The target is a RICIN domain-containing protein from Actinomadura.

Target sequence: MAAISNGIYAISRSIDSADQFLMLPTGDAAPGRGALLRPETGRPGESRWEVRAFSRRSVVICNVEHGIFLGFPPGDPEAGALVGGWPKPREWRLEPAGAPSEFLIVASGRRSGDLALGLDPGSADPLRTALTPMAPDEGAAPWRFTRAR

Starting minibinder sequence: MNKVETMVYYLARSLKRMYEKVKGMDIDELLDYMVKNFGLEEDDPAYKEIKKYKSAEELLEAFEKLEN

Structure prediction before any mutation:
Amino acid sequence: MAAISNGIYAISRSIDSADQFLMLPTGDAAPGRGALLRPETGRPGESRWEVRAFSRRSVVICNVEHGIFLGFPPGDPEAGALVGGWPKPREWRLEPAGAPSEFLIVASGRRSGDLALGLDPGSADPLRTALTPMAPDEGAAPWRFTRAR
Amino acid sequence: MNKVETMVYYLARSLKRMYEKVKGMDIDELLDYMVKNFGLEEDDPAYKEIKKYKSAEELLEAFEKLEN
């Protein structure tokens, strides 16, 4: 059973007391690039994600503007891999993080174990996303899912 | 749909967005394109399922009804 209902969501985090939204901007959405974190601006679909159950315990997450899926490079997930838009979906597990509508966004690796969607330490302006270890002191933190109309 | 069929559906949906690029490919050309550009792996069950079709057109037609 998926942790949230199928639908279109904004996916965000509070960074320095400001909401930052996961997005794929037009012109910067090619596979291999990390998704961005920004204040919500521009085309609404760039920061909207269709979340749909894929299995009993997983979802796929598709960017509304670009029709591509939150994912990472081919092979087993590894810490540090940039997470961005890919034509091939990946399975994500949404693990409740204490607060309503907040989840860890988790990929399971055969060799690496569980990894969470986090921030790429090599990216600062703009912030980009990467797979991080599950420990909070290594970057794992919840993401807020807000239902969009 | 089972998990493999669901994956193939989403891959077909992605391919429809680039129809002009893929429309003339036979299935071997399509699979090579997807390995190189989608990150599809040859040992993926979706790869084996897609290989059962003859061409990009046949695959996309088979999954068109699910999108409408």

All structures and binding outcomes here are predictions from computer models of the complex, not measurements.

## Step 1: Position 10

Does Y10F, in the binder's first helix, make a difference?

The swap is predicted to be neutral, and the starting design remains the parent sequence, on which the next step builds. Like tyrosine, phenylalanine lies against target Phe54, Val60, Phe69 and Pro89, and it also reaches target Arg52. The ring therefore seems to matter more than the hydroxyl.

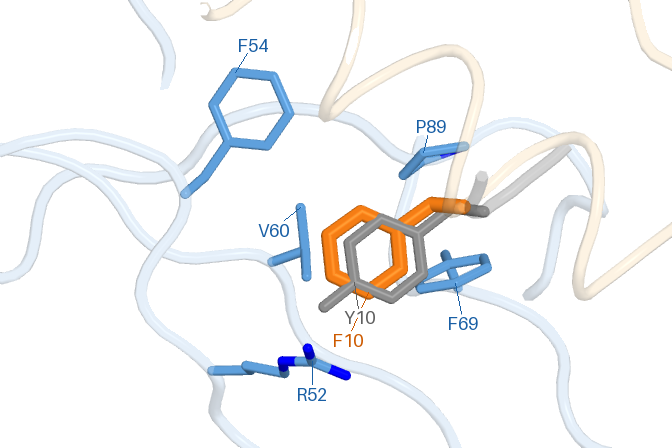
Y10F, with the old side chain gray, the new one orange, and target Arg52, Phe54, Val60, Phe69 and Pro89 blue. Only one of the repeated predictions is pictured each time, with dashes for its possible hydrogen bonds; the discussion ignores those that don't recur across predictions.

## Step 2: Two helices and a loop

What follows from L11M/F38Y/G39Y/E41P?

Predicted affinity decreases sharply, and the swaps are dropped. In the parent sequence, Leu11 meets target Lys88, Phe38 in helix 2 rests on target Pro87, and loop residue Glu41 hydrogen-bonds to the backbone of target Gly75. The variant cannot be placed reliably on the target, so its contacts are unknown and no single swap can be blamed.

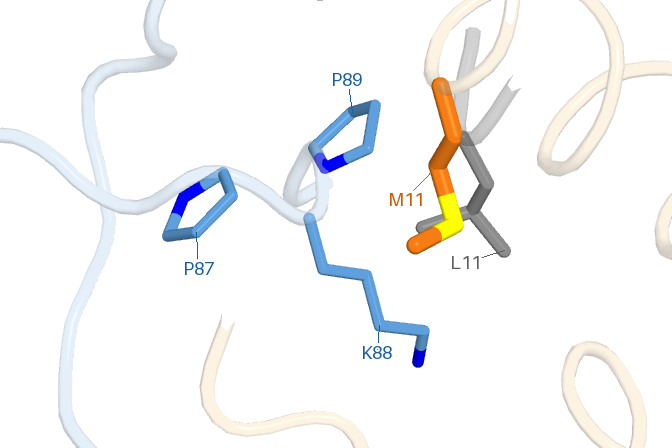
L11M beside target Pro87, Lys88 and Pro89.

## Step 3: Fewer charges

How does the binder fare with L11F/R13F/R17M/E41S?

It is predicted to bind much more weakly, so the parent sequence stays. Binder Arg13 starts with a salt bridge to target Glu50, and binder Arg17 with a hydrogen bond to the backbone of target His66. Phenylalanine and methionine side chains can supply neither, which may contribute, although the variant's binding position is too uncertain to tell.

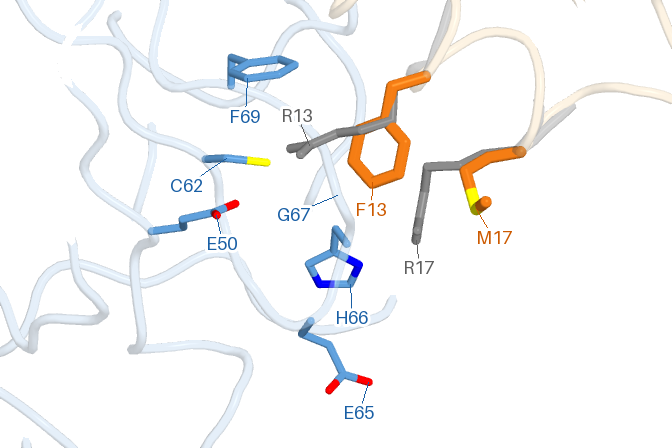
R17M and R13F, laid onto the earlier design's pose, near target Glu50, His66 and Gly67.

## Step 4: Position 44

What does D44E do in the binder's loop?

This swap is predicted to boost binding, and it joins the parent sequence. Binder Asp44 only grazes target Lys88, whereas Glu44 forms a salt bridge with it. The extra methylene probably makes the charges easier to pair. The backbone of binder Gly39 also gains a hydrogen bond to that lysine, and binder Lys3 now touches target Ser55.

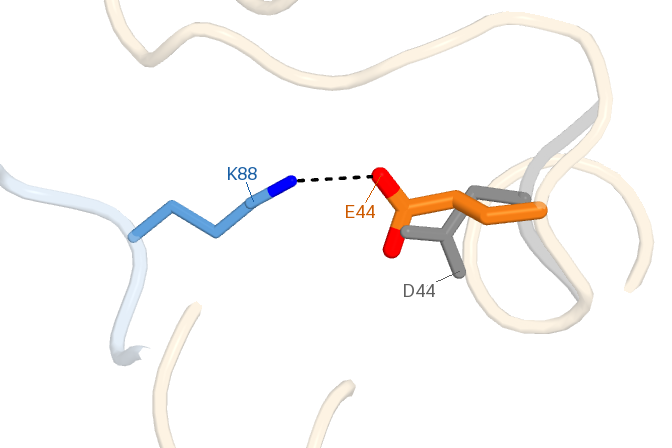
D44E with target Lys88.

## Step 5: Positions 7, 38, 40 and 44

What is the effect of M7F/F38D/L40I/E44D?

The set is predicted to be deleterious and is not kept. Binder Phe7 retains methionine's contacts with target Phe54 and Pro89, and this time binder Asp44 does pair with target Lys88. One possible cost is binder Asp38, which puts a charge against the nonpolar ring of target Pro87, but the four swaps cannot be separated.

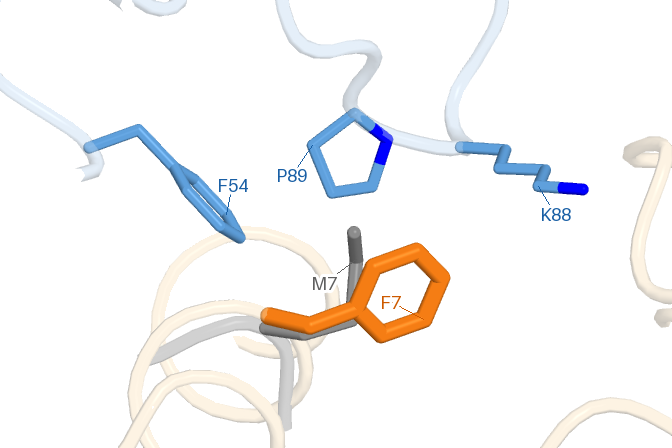
M7F among target Phe54, Lys88 and Pro89.

## Step 6: Helix 1 and position 40

How does T6I/R13H/R17M/L40W compare with the parent sequence?

It is predicted to be very harmful and is set aside. No dependable model of the complex emerges. As in step 3, the binder gives up the arginines that engage target Glu50 and His66. It also alters its contact with target Phe54 and adds a bulky ring to its loop, leaving several possible causes.

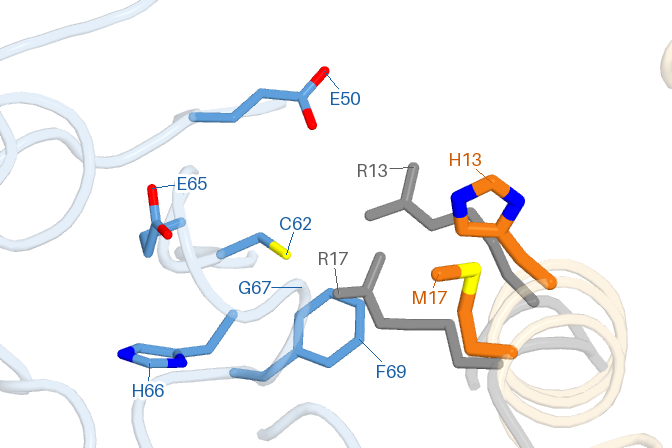
R17M and R13H, overlaid on the earlier design's pose, with target Glu50, His66 and Gly67.

## Step 7: Positions 3, 22, 38 and 41

What happens with K3E/V22I/F38Y/E41P?

These swaps are predicted to diminish binding greatly, and none is retained. Binder Lys3 pairs with target Glu91, so a glutamate there could turn attraction into repulsion. That remains a guess, because the variant has no trustworthy placement and two other interface residues change with it.

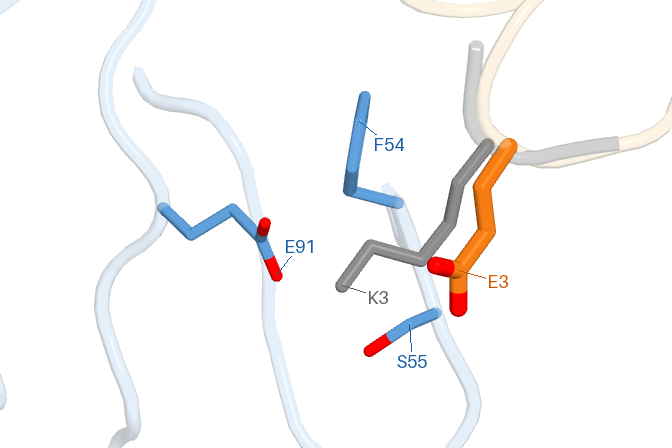
K3E near target Phe54, Ser55 and Glu91.

## Step 8: Position 14

Does S14N, one polar residue for another in helix 1, matter?

Predicted affinity decreases by a wide margin, so the parent sequence keeps serine. Both residues touch target Pro87 and hydrogen-bond to its backbone. Asparagine is larger, but the contacts do not explain the loss.

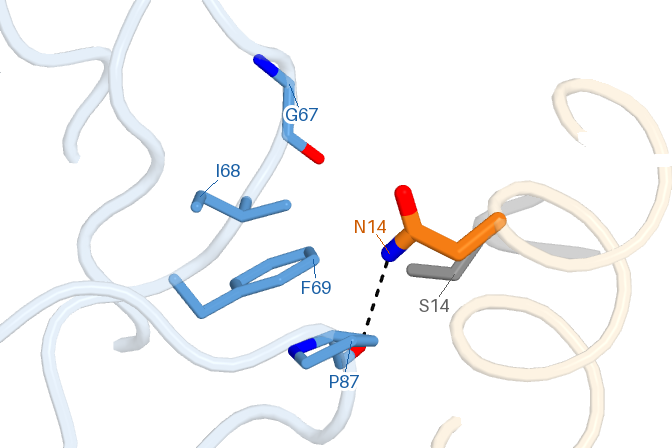
S14N with target Gly67, Ile68, Phe69 and Pro87.

## Step 9: Proline in the loop

What does E41P do on its own?

The variant is predicted to bind more weakly and is dropped. Binder Glu41 hydrogen-bonds to the backbone of target Gly75, while proline merely brushes target Lys88. The bond from binder Gly39 to that lysine also disappears, suggesting that proline both removes a polar contact and reshapes the loop.

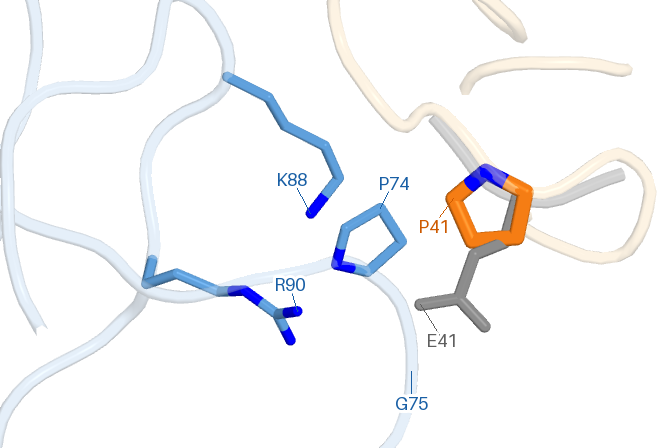
E41P beside target Pro74, Gly75, Lys88 and Arg90.

## Step 10: Across three helices

Where does K3T/S14N/L30A/E57D leave the design?

The combination is predicted to be beneficial and becomes the parent sequence. Binder Thr3 still touches target Phe54 and Ser55, without lysine's salt bridge to Glu91. Binder Asn14 now hydrogen-bonds to the target backbone at both Gly67 and Pro87. Binder positions 30 and 57 make no lasting contact with the target.

Elsewhere, target Lys88 gains a backbone hydrogen bond with binder Phe38 and a salt bridge with binder Glu41, while binder Arg13 releases target Glu50. Since S14N alone is predicted to be harmful, its effect may depend on how the other swaps seat the helix. None can take the credit individually.

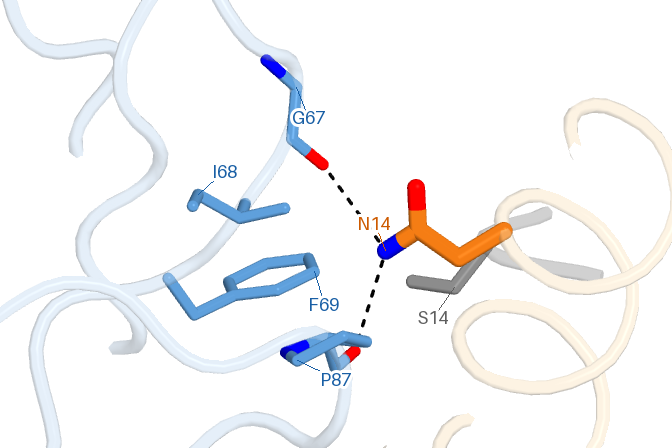
S14N in this combination, with target Gly67, Ile68, Phe69 and Pro87.

## Step 11: Acid length at position 41

How does the design respond to E41D?

This swap is predicted to diminish binding, so glutamate stays. Binder Glu41 touches target Pro74, bonds to the backbone of target Gly75 and pairs with target Lys88. Aspartate holds none of these contacts despite having the same charge, probably because it is one methylene too short.

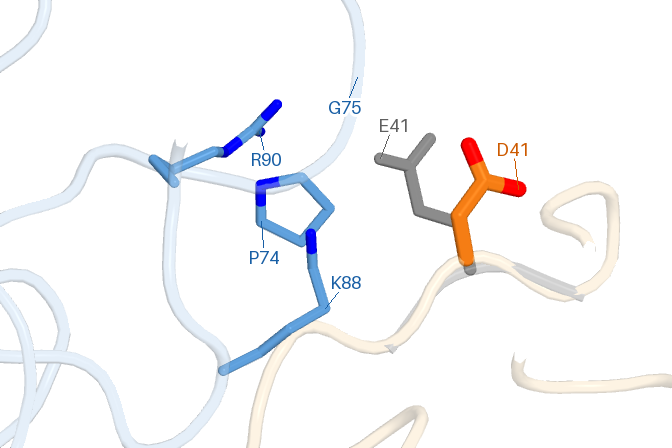
E41D near target Pro74, Gly75, Lys88 and Arg90.

## Step 12: Position 3

What comes of T3Y, near the start of helix 1?

It is predicted to be strongly deleterious and is not adopted. Tyrosine keeps the contact with target Phe54 and trades target Ser55 for a hydrogen bond to target Glu91. However, binder Asn14, Phe38 and Glu41 lose their links to target Gly67, Lys88 and Pro74, respectively. The large ring may shift the binder, gaining a local bond at the expense of distant contacts.

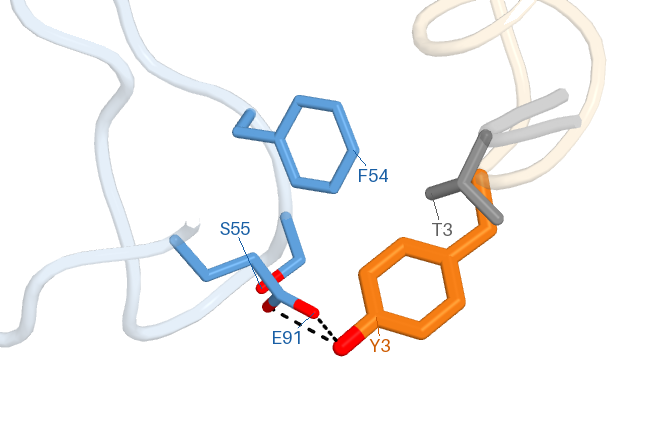
T3Y with target Phe54, Ser55 and Glu91.

## Step 13: Position 38

What does F38Y alone do in helix 2?

The binder is predicted to bind far more weakly, and phenylalanine is retained. Either ring sits on target Pro87, but with tyrosine, target Lys88 loses its backbone bond to binder residue 38 and its salt bridge to binder Glu41. Making room for the hydroxyl may displace the neighboring loop.

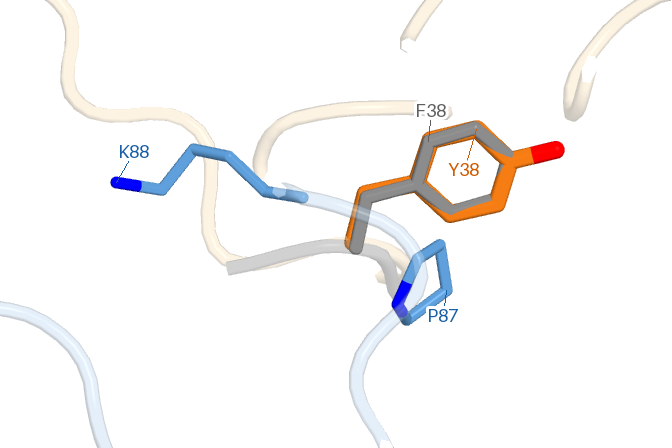
F38Y beside target Pro87 and Lys88.

## Step 14: Redistributing aromatic rings

What is the result of Y10W/N14W/F38L/E41Y?

Predicted affinity decreases steeply, and the parent sequence stands. The variant settles into no convincing position. Crowding is a plausible cause, since tryptophans replace both binder Tyr10, which lies against target Val60, Phe69 and Pro89, and the small binder Asn14, which sits close to the target backbone.

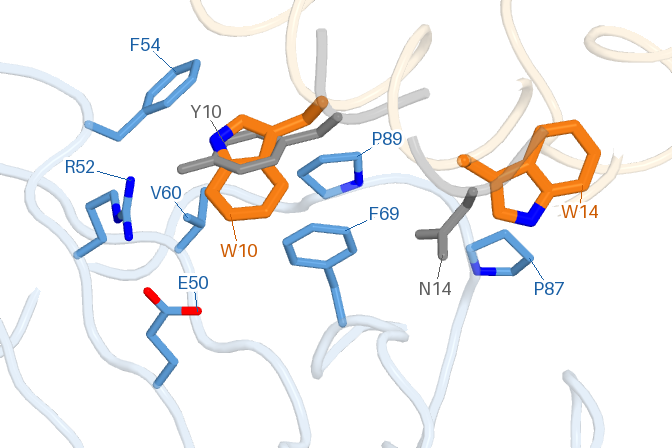
Y10W and N14W among target Phe54, Val60, Phe69, Pro87 and Pro89.

## Step 15: Leucine in the loop

How does E44L affect the binder?

The swap is predicted to be highly harmful and is discarded. Leucine cannot reproduce the salt bridge between binder Glu44 and target Lys88, and the modeled complex becomes unreliable. Together with step 4, this suggests that the charge pair is an important anchor.

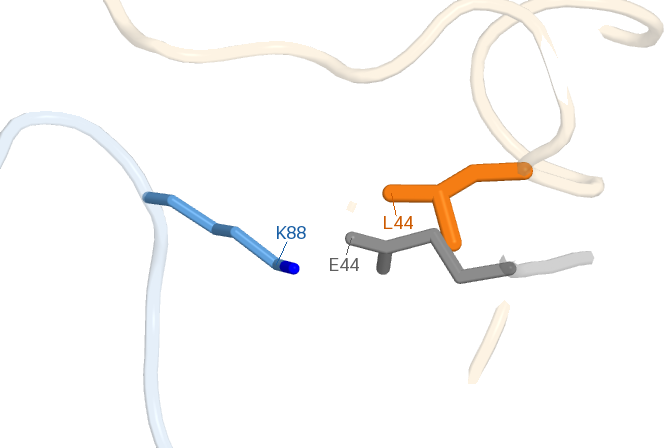
E44L next to target Lys88.

## Step 16: Helices 1 and 4

What does L11I/R17K/K21I/F63A bring?

Predicted affinity increases, and all four swaps enter the parent sequence. Binder Ile11 meets target Lys88 as leucine does. Binder Lys17 keeps arginine's hydrogen bond to the backbone of target His66, though not its contact with target Gly67. Binder positions 21 and 63 have no persistent target contact, and binder Phe38 loses its backbone bond to target Lys88. The contacts leave the gain unexplained.

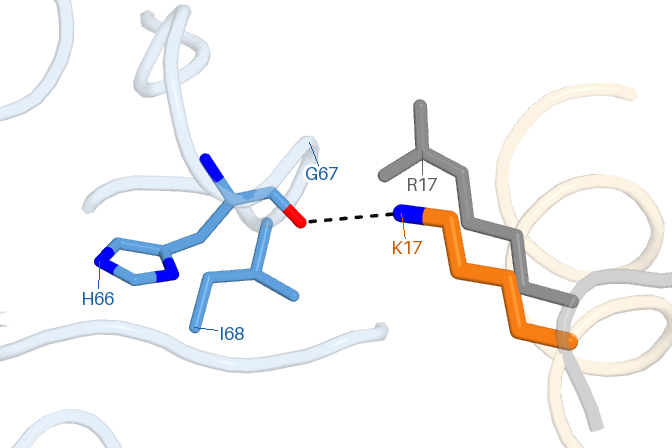
R17K with target His66, Gly67 and Ile68.

## Step 17: A ring at position 14

How does N14Y fare in helix 1?

It is predicted to diminish binding severely, so asparagine stays. Tyrosine still touches target Pro87 but makes neither of asparagine's hydrogen bonds to the target backbone. Binder Ile11 and Lys17 also lose hold of target Lys88 and His66, as though the ring pushes the helix away.

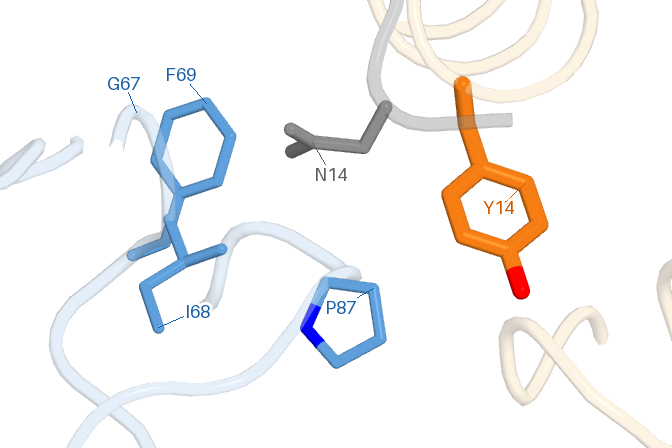
N14Y near target Gly67, Ile68, Phe69 and Pro87.

## Step 18: Helices 1 and 2

What follows from R13V/K17P/N37H/F38I?

The set is predicted to be very deleterious and is left behind. Binder Pro17 lacks lysine's bond to target His66 and could distort helix 1. Binder Ile38 still reaches target Pro87, but binder Asn14 loses its bond to target Gly67, and binder Gly39 and Glu41 lose their polar links to target Lys88. Changes in either helix could be responsible.

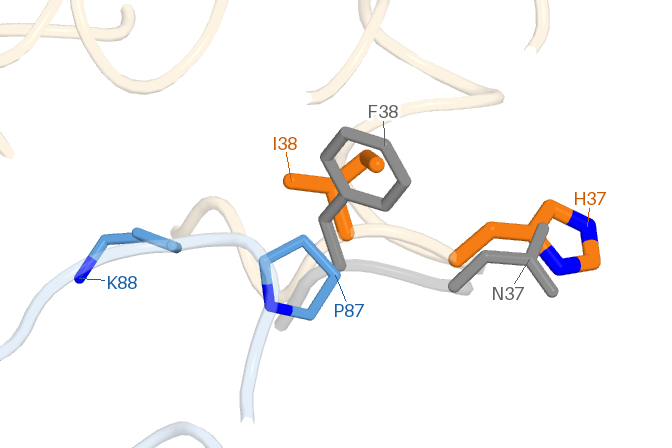
F38I and N37H beside target Pro87 and Lys88.

## Step 19: Position 38 in a new setting

What does F38Y do in the current parent sequence?

Once more the variant is predicted to bind much more weakly, and it is not kept. The ring remains on target Pro87, while target Lys88 loses its hydrogen bond to binder Gly39 and its salt bridge to binder Glu41. A similar disturbance in two backgrounds supports the idea that the hydroxyl unsettles the loop.

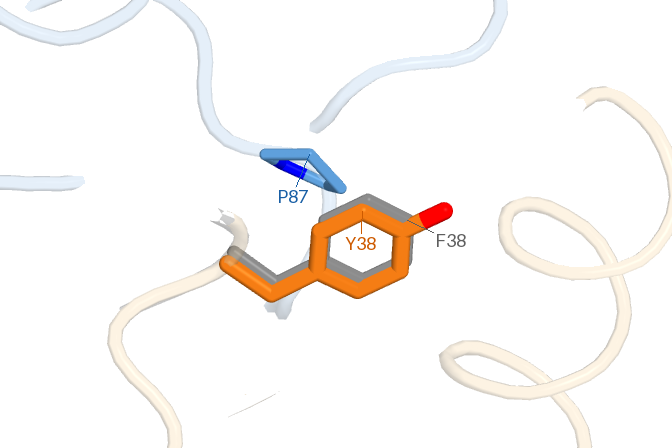
F38Y with target Pro87.

## The resulting design

The best design overall comes from step 16 and carries the swaps of steps 4, 10 and 16: K3T/L11I/S14N/R17K/K21I/L30A/D44E/E57D/F63A. It is predicted to bind far more tightly than the starting design, and its interface is modeled with confidence.

Final sequence: MNTVETMVYYIARNLKKMYEIVKGMDIDEALDYMVKNFGLEEDEPAYKEIKKYKSADELLEAAEKLEN

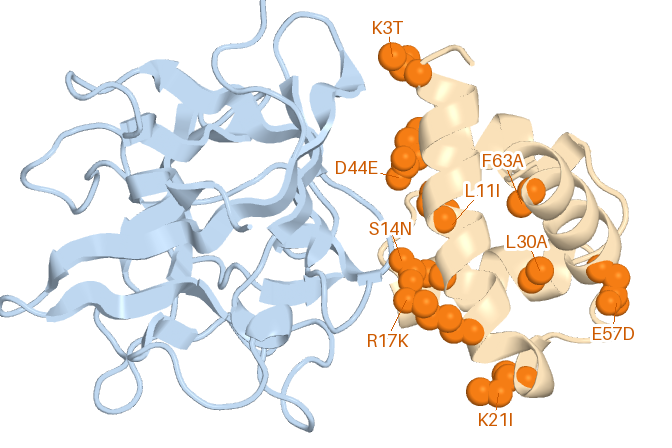
The whole final complex, with the target pale blue, the binder pale orange and the side chains that differ from the start as orange spheres.

## What this target wants

The predictions favor an acidic binder loop around target Lys88. Binder Glu41 and Glu44 both pair with it, and the backbone of binder Gly39 adds a hydrogen bond. Glu41 also reaches target Pro74, Gly75 and Arg90. Glutamate is preferred to aspartate at both acidic positions.

Along helix 1, the favored design covers target Phe54 with binder Thr3, Thr6 and Met7, and sets an aromatic ring at position 10 against target Val60, Phe69 and Pro89. Binder Ile11 lies against target Lys88, while hydrogen-bond donors at binder positions 14 and 17 engage the target backbone. Asn14 is favored only in the company of other swaps. In helix 2, phenylalanine is the preferred residue 38, resting on target Pro87.

The predictions argue against tyrosine at binder positions 3, 14 and 38, proline at 41 and leucine at 44. They also favor judging each swap across the whole interface, since a residue can keep its own contact while bonds elsewhere come apart.